# Shaping an antibody Fv against PHO85 cyclin-9

An arginine flanked by two glutamates stands on a helix of the target, the cyclin N-terminal domain of PHO85 cyclin-9 from Saccharomyces cerevisiae. Around it lies a site of mixed charged and nonpolar side chains.

Target: EMIQFLATSTASIIKIRENNNPIQGCRPPDLSIFIKNVVIQSNVQTPTLMATSVYLNKLKSVIPKNVYGINTTRHRIFLGCLILAAKTLNDSSPWNKHWTTYTEGLLRIREVNTIERELLEYLNWDVR

Starting Fv: VH: EVQLVESGGGLVQPGGSLRLSCAASGFNSSRYPMNWVRQAPGKGLEWVGEIEIKLNGYTTHYAESVKGRFTISRDDSKNSLYLQMNSLKTEDTAVYYCARDLSSGRIIYSKDNDDAPWGQGTTVTVSS VL: DIVMTQTPLSLSVTPGQPASISCKSSQSLVANSGYLFLNWVLQKPGQSPQRLIYELSKRVSGVPDRFSGSGSGTDFTLKISRVEAEDVGVYYCMQSLDLITFGQGTKLEIK

A model of the two together, with the target as the first chain:
Amino acid sequence: EMIQFLATSTASIIKIRENNNPIQGCRPPDLSIFIKNVVIQSNVQTPTLMATSVYLNKLKSVIPKNVYGINTTRHRIFLGCLILAAKTLNDSSPWNKHWTTYTEGLLRIREVNTIERELLEYLNWDVR
Amino acid sequence: EVQLVESGGGLVQPGGSLRLSCAASGFNSSRYPMNWVRQAPGKGLEWVGEIEIKLNGYTTHYAESVKGRFTISRDDSKNSLYLQMNSLKTEDTAVYYCARDLSSGRIIYSKDNDDAPWGQGTTVTVSS
Amino acid sequence: DIVMTQTPLSLSVTPGQPASISCKSSQSLVANSGYLFLNWVLQKPGQSPQRLIYELSKRVSGVPDRFSGSGSGTDFTLKISRVEAEDVGVYYCMQSLDLITFGQGTKLEIK
């Protein structure tokens, strides 16, 4: 229930343009399945998921409506918000290399680091 | 506007040490991974290494040719990047540039598509 | 380490004519996320390097649209549709998928 709410919230942030995808052979898992797997593996608690929801809502208000992503953009947005929420609320949160493994090969460590920084910029470096 | 200025280059004997500095102005360098890139006389560009932001543990990575001899550090309070070079070899002779984040671009539409400028470089000569 | 191999290493072009520079990587630069980590960097004579293209085909702000990047997983091309005098310099492809490595460079000259 919470997972489906987070998936719907993430999907509403950005539209996907299928013909922007640079490769054909690797398709990401369904967004709700990805979110569920990352949440389970990271063992985050409800306050962290609620903070993630707040960050997703903030992003929705700052991203222009005419921007399109690719088939993994939504996965990247969700992961970035979850990582920021976890690091903000929990001093012992996993390191980015562990977050990377929770994506089961979808994202590399440099991609995770880049997502984190980009989302901080959109949230005006205010994740209190 | 946005500037990176390298300093600390000079003439040094093989086996010696040298510390390079890179001063950033016009932006908050603490928000970006930073890189050192070098160029031997008459040769192409060679990546030396990188350092991550504080949020990502200031993690460093190095090219194999310098691993164990060079150390990258940063001082976010001084908006500065450093390269400590030990056990210098003649093949380390080069112009050394600092550069802001050389990794991937943005995952979502950004109003700022500007790349960071590279510094002007500082020359290191390793010679007996 | 991912090796980047450029051809040609030197190119002489008449002003107004097109130019094409090829780059090959020792392994695919396509991440499972669907992004392609290929960049093009220009070093003009006497100047510091500057990035022209990131993520295969995206131009850095201020780069003229006569520059275009394209390619597939291991084979990449930078095209300049109409070479101008200000385009002289050394062009490097650069991968950022696994650490960072540069090609050898291609010197572009006006004849």

All structures and outcomes here are model predictions, not experimental findings. Numbering is sequential along each chain. Binder residues are marked VH or VL, and unmarked ones belong to the target. Each mutant is built on and compared with the reference, the best design so far.

## Mutant 1

Is the predicted effect of VL L99E on affinity positive, negative, or null?

Result: Null. Glutamate could in principle pair with R110, but this CDR-L3 position only grazes it with either side chain. The start remains the reference.

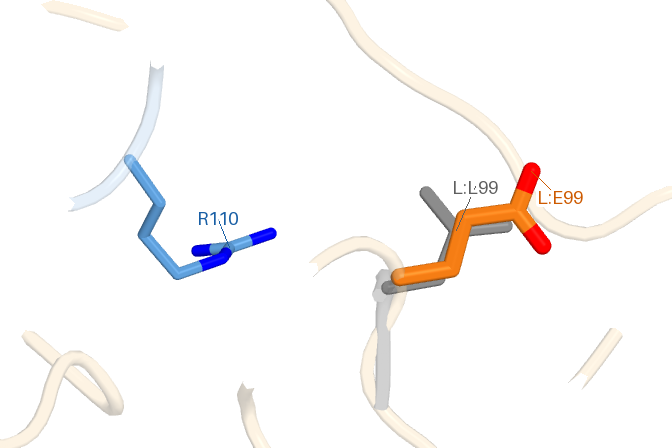
VL L99E near R110, with the old side chain gray, the new one orange and target residues blue. These views use one predicted model apiece and draw its polar contacts as dashes; some don't hold up in repeat predictions, and the text doesn't count them.

## Mutant 2

Could VH L55R give the binder a tighter predicted hold on the target?

Result: No, the hold stays similar, and the swap is dropped. In CDR-H2, arginine gains a salt bridge to E116 but loses leucine's backbone hydrogen bond to K87 and approaches that residue's positive charge. VH N56 also loses its bonds to K87 and E116, so gains and losses may cancel.

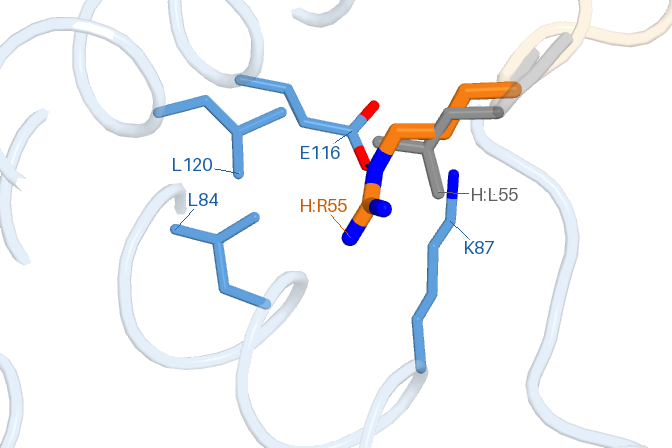
VH L55R among L84, K87, E116 and L120.

## Mutant 3

Does VL N32K + S33D + G34M + I100Q confer improved recognition in the model?

Result: No, recognition worsens greatly, and the reference stands. VL S33 in CDR-L1 hydrogen-bonds to T72, R76, L106 and E111. Aspartate loses all of these and lies against C26, R27 and P28 as the pose shifts. That lost network is a plausible cause, though no swap is tested alone.

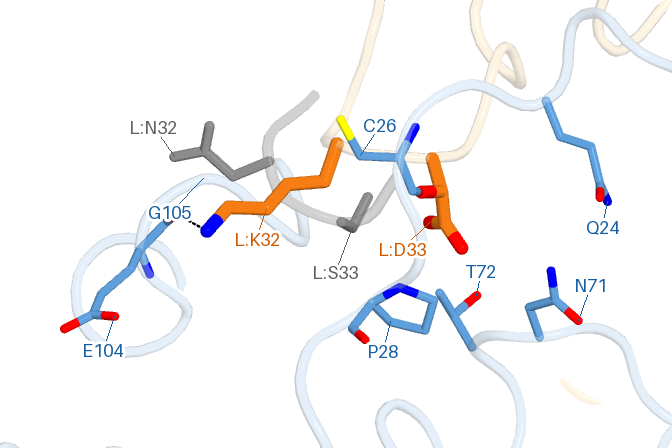
VL S33D and VL N32K near C26, P28 and E104, with the old binder overlaid on the new pose.

## Mutant 4

Is complex formation predicted to be favoured or disfavoured by VH N56Q + G105N + I107L + VL V30L?

Result: Favoured, making this the new reference. The longer amide of VH Q56 keeps a hydrogen bond to E116 and trades K87 and N96 for R117 and the N113 backbone. In CDR-H3, VH L107 adds packing against R76. The other swaps leave their contacts much as before, but credit belongs to the set.

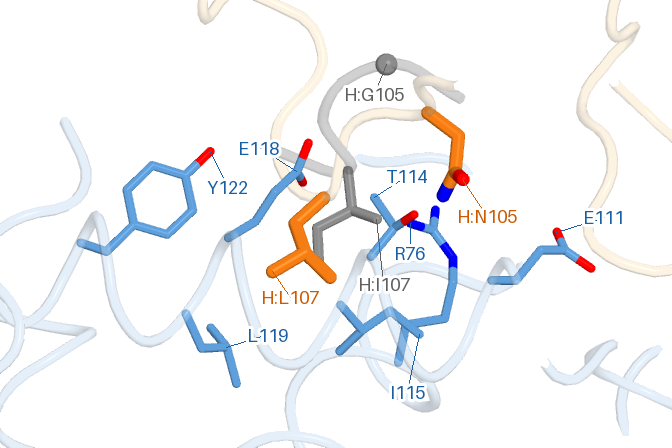
VH I107L and VH G105N near R76, T114, I115 and E118.

## Mutant 5

Does VH N105H strengthen predicted binding?

Result: No, binding stays about the same. Histidine, like asparagine, only skims T114 and E118, which may explain the indifference. Asparagine stays.

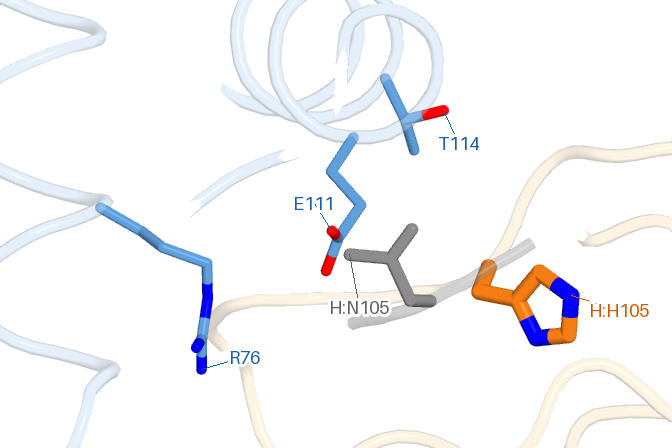
VH N105H near R76, E111 and T114.

## Mutant 6

What is the expected affinity change for the VL F37D mutant?

Result: None to speak of. The CDR-L1 phenylalanine rests against E111, whereas aspartate finds no lasting partner. The ring's contact seems dispensable, although a new salt bridge from VH R106 to E118 may compensate. The reference is unchanged.

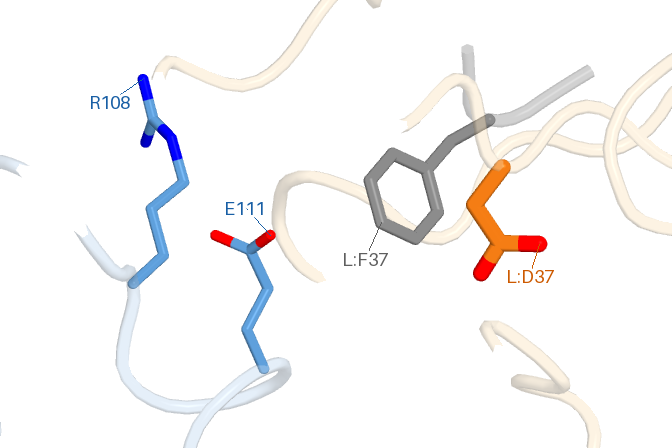
VL F37D near R108 and E111.

## Mutant 7

Is the predicted effect of VL K58R + L99N on affinity positive, negative, or null?

Result: Positive, and both swaps join the reference. Their own contacts do not explain it: VL position 58 in CDR-L2 has no stable target contact, and VL position 99 still only brushes R110. The benefit may be indirect, since VH N105 now engages R76 and E111, and VH R106 pairs with E118.

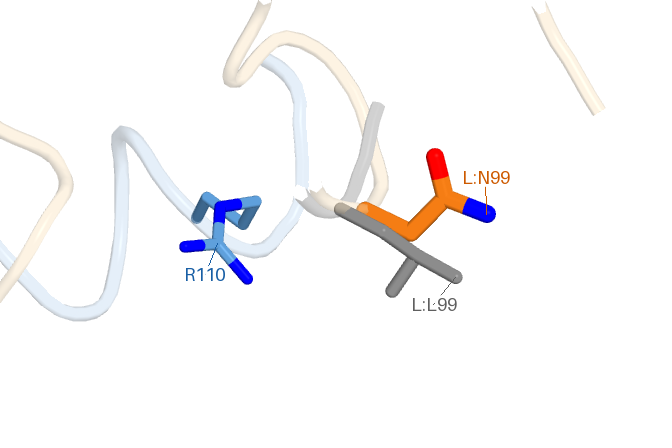
VL L99N near R110.

## Mutant 8

Could VH E50Y + I108R + VL S33Q + L97Q give a tighter predicted hold?

Result: No, a far looser hold, so none is kept. VH Y50 cannot form glutamate's salt bridge with R110. VH R108 brings charge where isoleucine meets V67 and Y122, and moves to G69 and I70. VL Q33 loses serine's hydrogen bonds, and the pose shifts. Any of these losses could contribute.

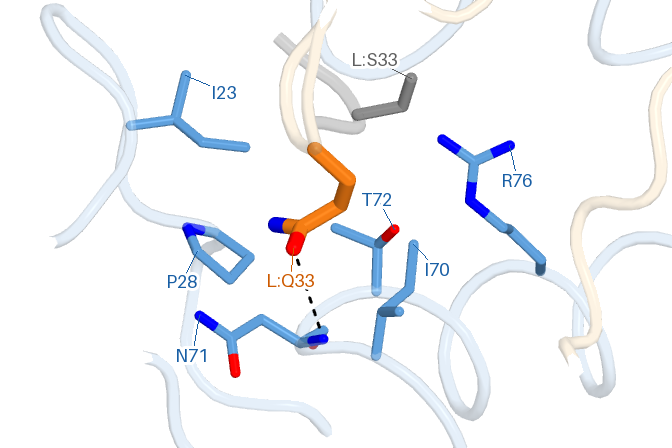
VL S33Q near I70, N71 and T72, with the old binder overlaid on the new pose.

## Mutant 9

Does VH L55R confer improved predicted recognition on the current reference?

Result: Yes, recognition improves, and the swap is carried forward. Arginine turns leucine's packing against E116 into a salt bridge and reaches L120. Unlike in mutant 2, the backbone bond to K87 survives, with no close approach of like charges. Having glutamine next door at VH position 56 may help, though the background differs elsewhere too.

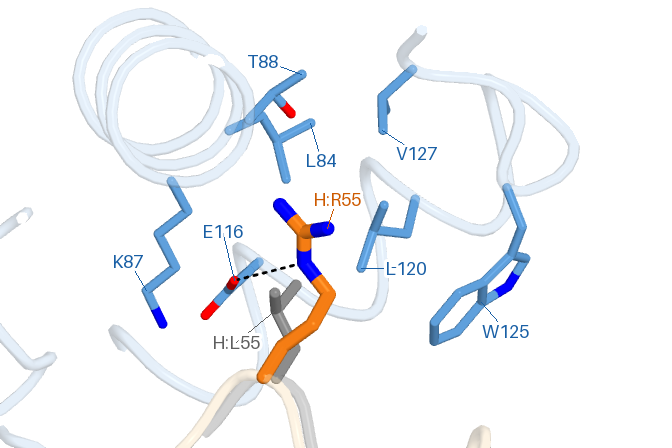
VH L55R among K87, E116, L120 and W125.

## Mutant 10

Is modelled complex formation favoured or disfavoured by VH Q56Y + VL G34A?

Result: Strongly disfavoured, and the reference stands. Tyrosine keeps glutamine's hydrogen bonds to N113 and E116 but not R117, while alanine in CDR-L1 scarcely reaches G25. The pose shifts, and VH R55 loses its backbone bond to K87. Either the ring's bulk or the loss of glycine's flexibility could be responsible.

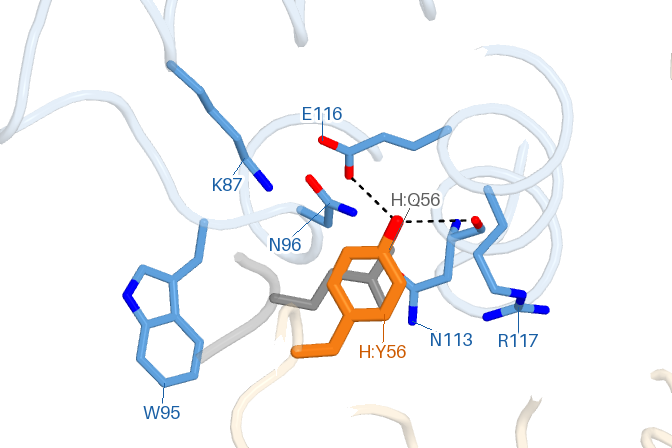
VH Q56Y among K87, N113, E116 and R117.

## Mutant 11

Does VH R31L + E50W + Y109V + VL S33Y strengthen predicted binding?

Result: No, binding gets much weaker, and the set is dropped. VH L31 loses contact with W125, and VH W50 forfeits the R110 salt bridge. The small VH V109 leaves the patch that tyrosine covers at I63, P64, V67 and Y122. VL Y33 replaces serine's hydrogen bonds with packing. In the shifted pose, these costs cannot be separated.

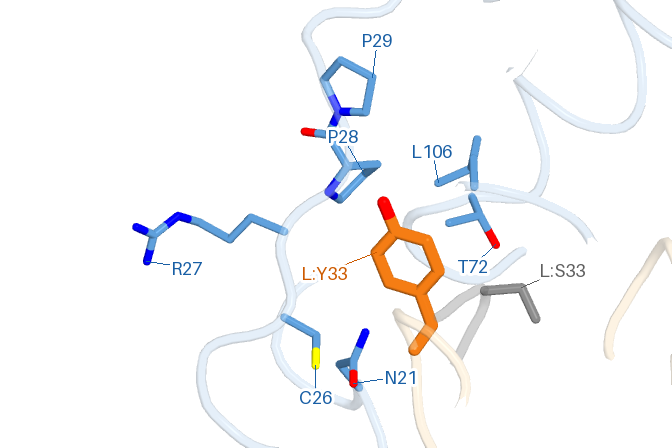
VL S33Y among C26, R27, P28, T72 and L106.

## Mutant 12

What is the expected affinity change for VH Q56L + R106H + L107K + VL F37R?

Result: None to speak of, so the reference stays. VH L56 gives up glutamine's hydrogen bonds but lies against N113 and R117, and VL R37 loses contact with E111. VH H106 drops the salt bridge to E121 while VH K107 picks it up, suggesting that a neighbour can supply the charge.

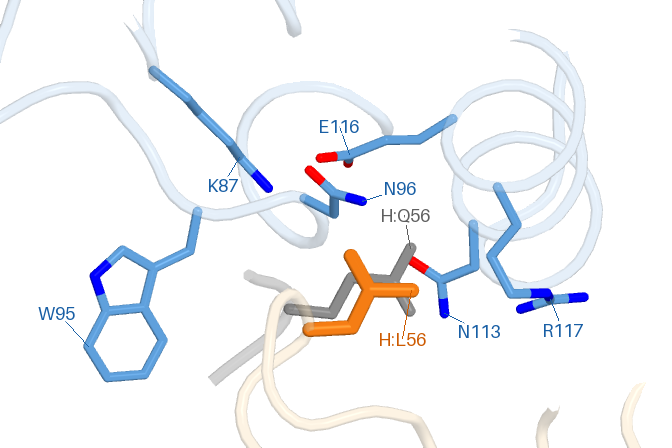
VH Q56L near N113, E116 and R117.

## Mutant 13

On this reference, is the predicted effect of VH N105H on affinity positive, negative, or null?

Result: Null. Where asparagine hardly meets the target, histidine now hydrogen-bonds to R76 and leans on E111. The added contacts bring no evident benefit, perhaps because burying polar groups has its own cost. Asparagine is retained.

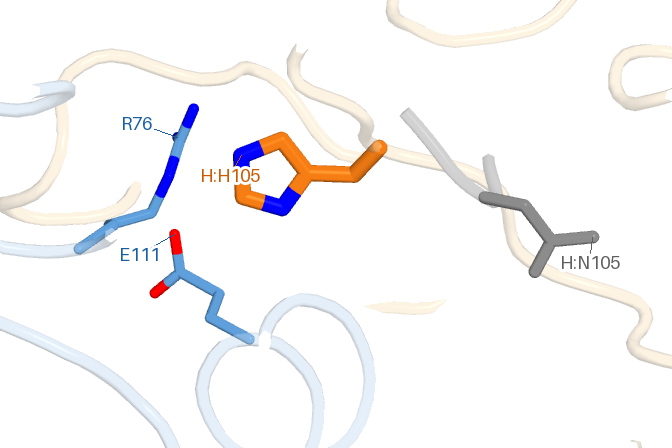
VH N105H near R76 and E111, with the old binder overlaid on the new pose.

## Mutant 14

Could VH R106Y give a tighter predicted hold?

Result: No, the hold stays similar, and arginine remains. Tyrosine preserves the packing against E118 but loses the salt bridge to E121. That charge pair therefore appears less important than mutant 12 might suggest.

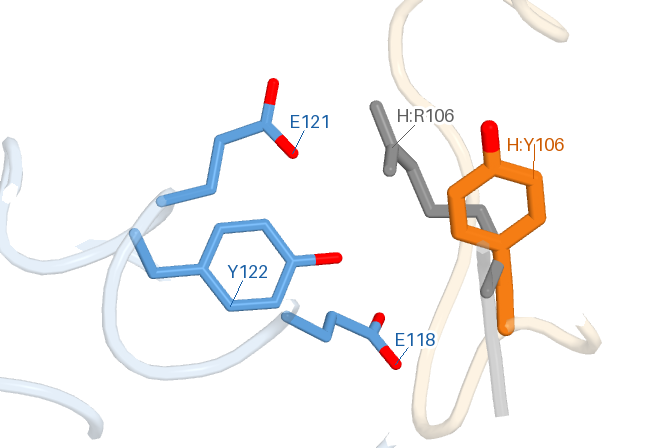
VH R106Y near E118, E121 and Y122.

## Mutant 15

Does VH G57R + S104G + N105L + VL S96G confer improved recognition in the model?

Result: No, recognition worsens, and the swaps are set aside. VH R57 gains packing against W95, and VH L105 against R110, E111 and T114. However, VL G96 loses serine's backbone bond to R110, and VH L107 leaves I115. The new glycines may also loosen their loops, though no single cause is isolated.

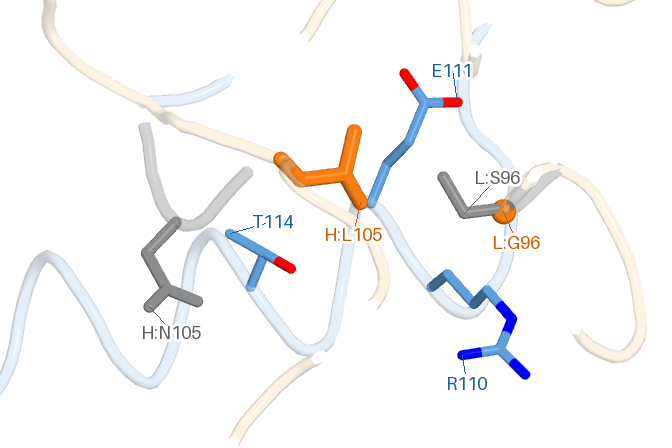
VH N105L and VL S96G near R110, E111 and T114, with the old binder overlaid on the new pose.

## Mutant 16

Is complex formation predicted to be favoured or disfavoured by VH I108Y + VL G34N?

Result: Neither, so the reference is kept. Tyrosine stays against Y122 but trades isoleucine's contacts with R76, I77, E118 and L119 for I63, P64 and V67. VL N34 adds hydrogen bonds to N71 and the C26 backbone that glycine lacks. The changes may roughly balance.

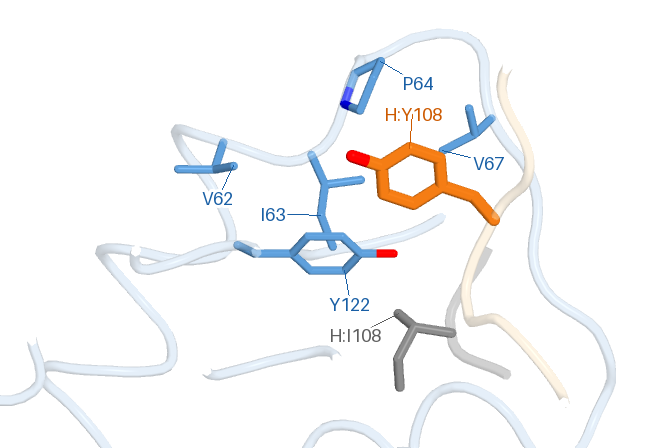
VH I108Y near I63, P64, V67 and Y122, with the old binder overlaid on the new pose.

## The best design

Mutant 9 is the best of the series, with a confidently modelled interface and far better predicted binding than the start. It carries VH L55R + N56Q + G105N + I107L and VL V30L + K58R + L99N.

Final Fv: VH: EVQLVESGGGLVQPGGSLRLSCAASGFNSSRYPMNWVRQAPGKGLEWVGEIEIKRQGYTTHYAESVKGRFTISRDDSKNSLYLQMNSLKTEDTAVYYCARDLSSNRLIYSKDNDDAPWGQGTTVTVSS VL: DIVMTQTPLSLSVTPGQPASISCKSSQSLLANSGYLFLNWVLQKPGQSPQRLIYELSRRVSGVPDRFSGSGSGTDFTLKISRVEAEDVGVYYCMQSLDNITFGQGTKLEIK

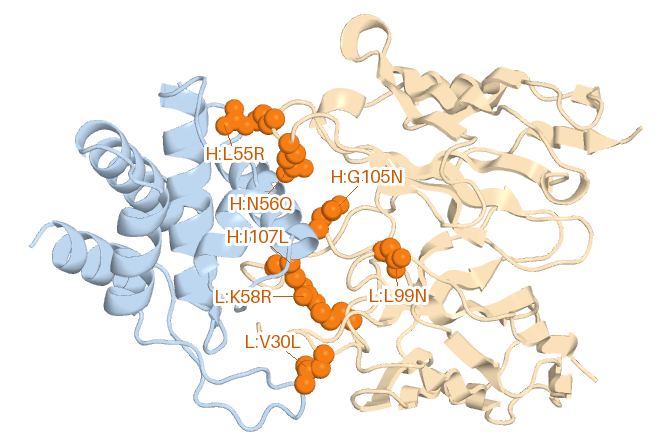
The whole final complex, target pale blue and binder pale orange, with side chains that differ from the start as orange spheres.

## What this target wants

Along the charged helix, the predictions favour complementary partners: VH E50 for R110, VH Q56 for N113, E116 and R117, and, in that setting, VH R55 for E116. In CDR-H3 they favour nonpolar and aromatic side chains, with VH L107 against I115, VH I108 against I77 and L119, and VH Y109 over P64, V67 and Y122. In CDR-L1 they favour the small, hydrogen-bonding VL S33.

VH positions 105 and 106 and VL position 37 look more tolerant, and extra contacts alone do not ensure a predicted gain. The predictions caution against enlarging VL S33, replacing VH E50 with an aromatic, or combining VH Q56Y with VL G34A. Each accompanies a shifted pose and a large predicted loss, although that evidence comes entirely from combined swaps.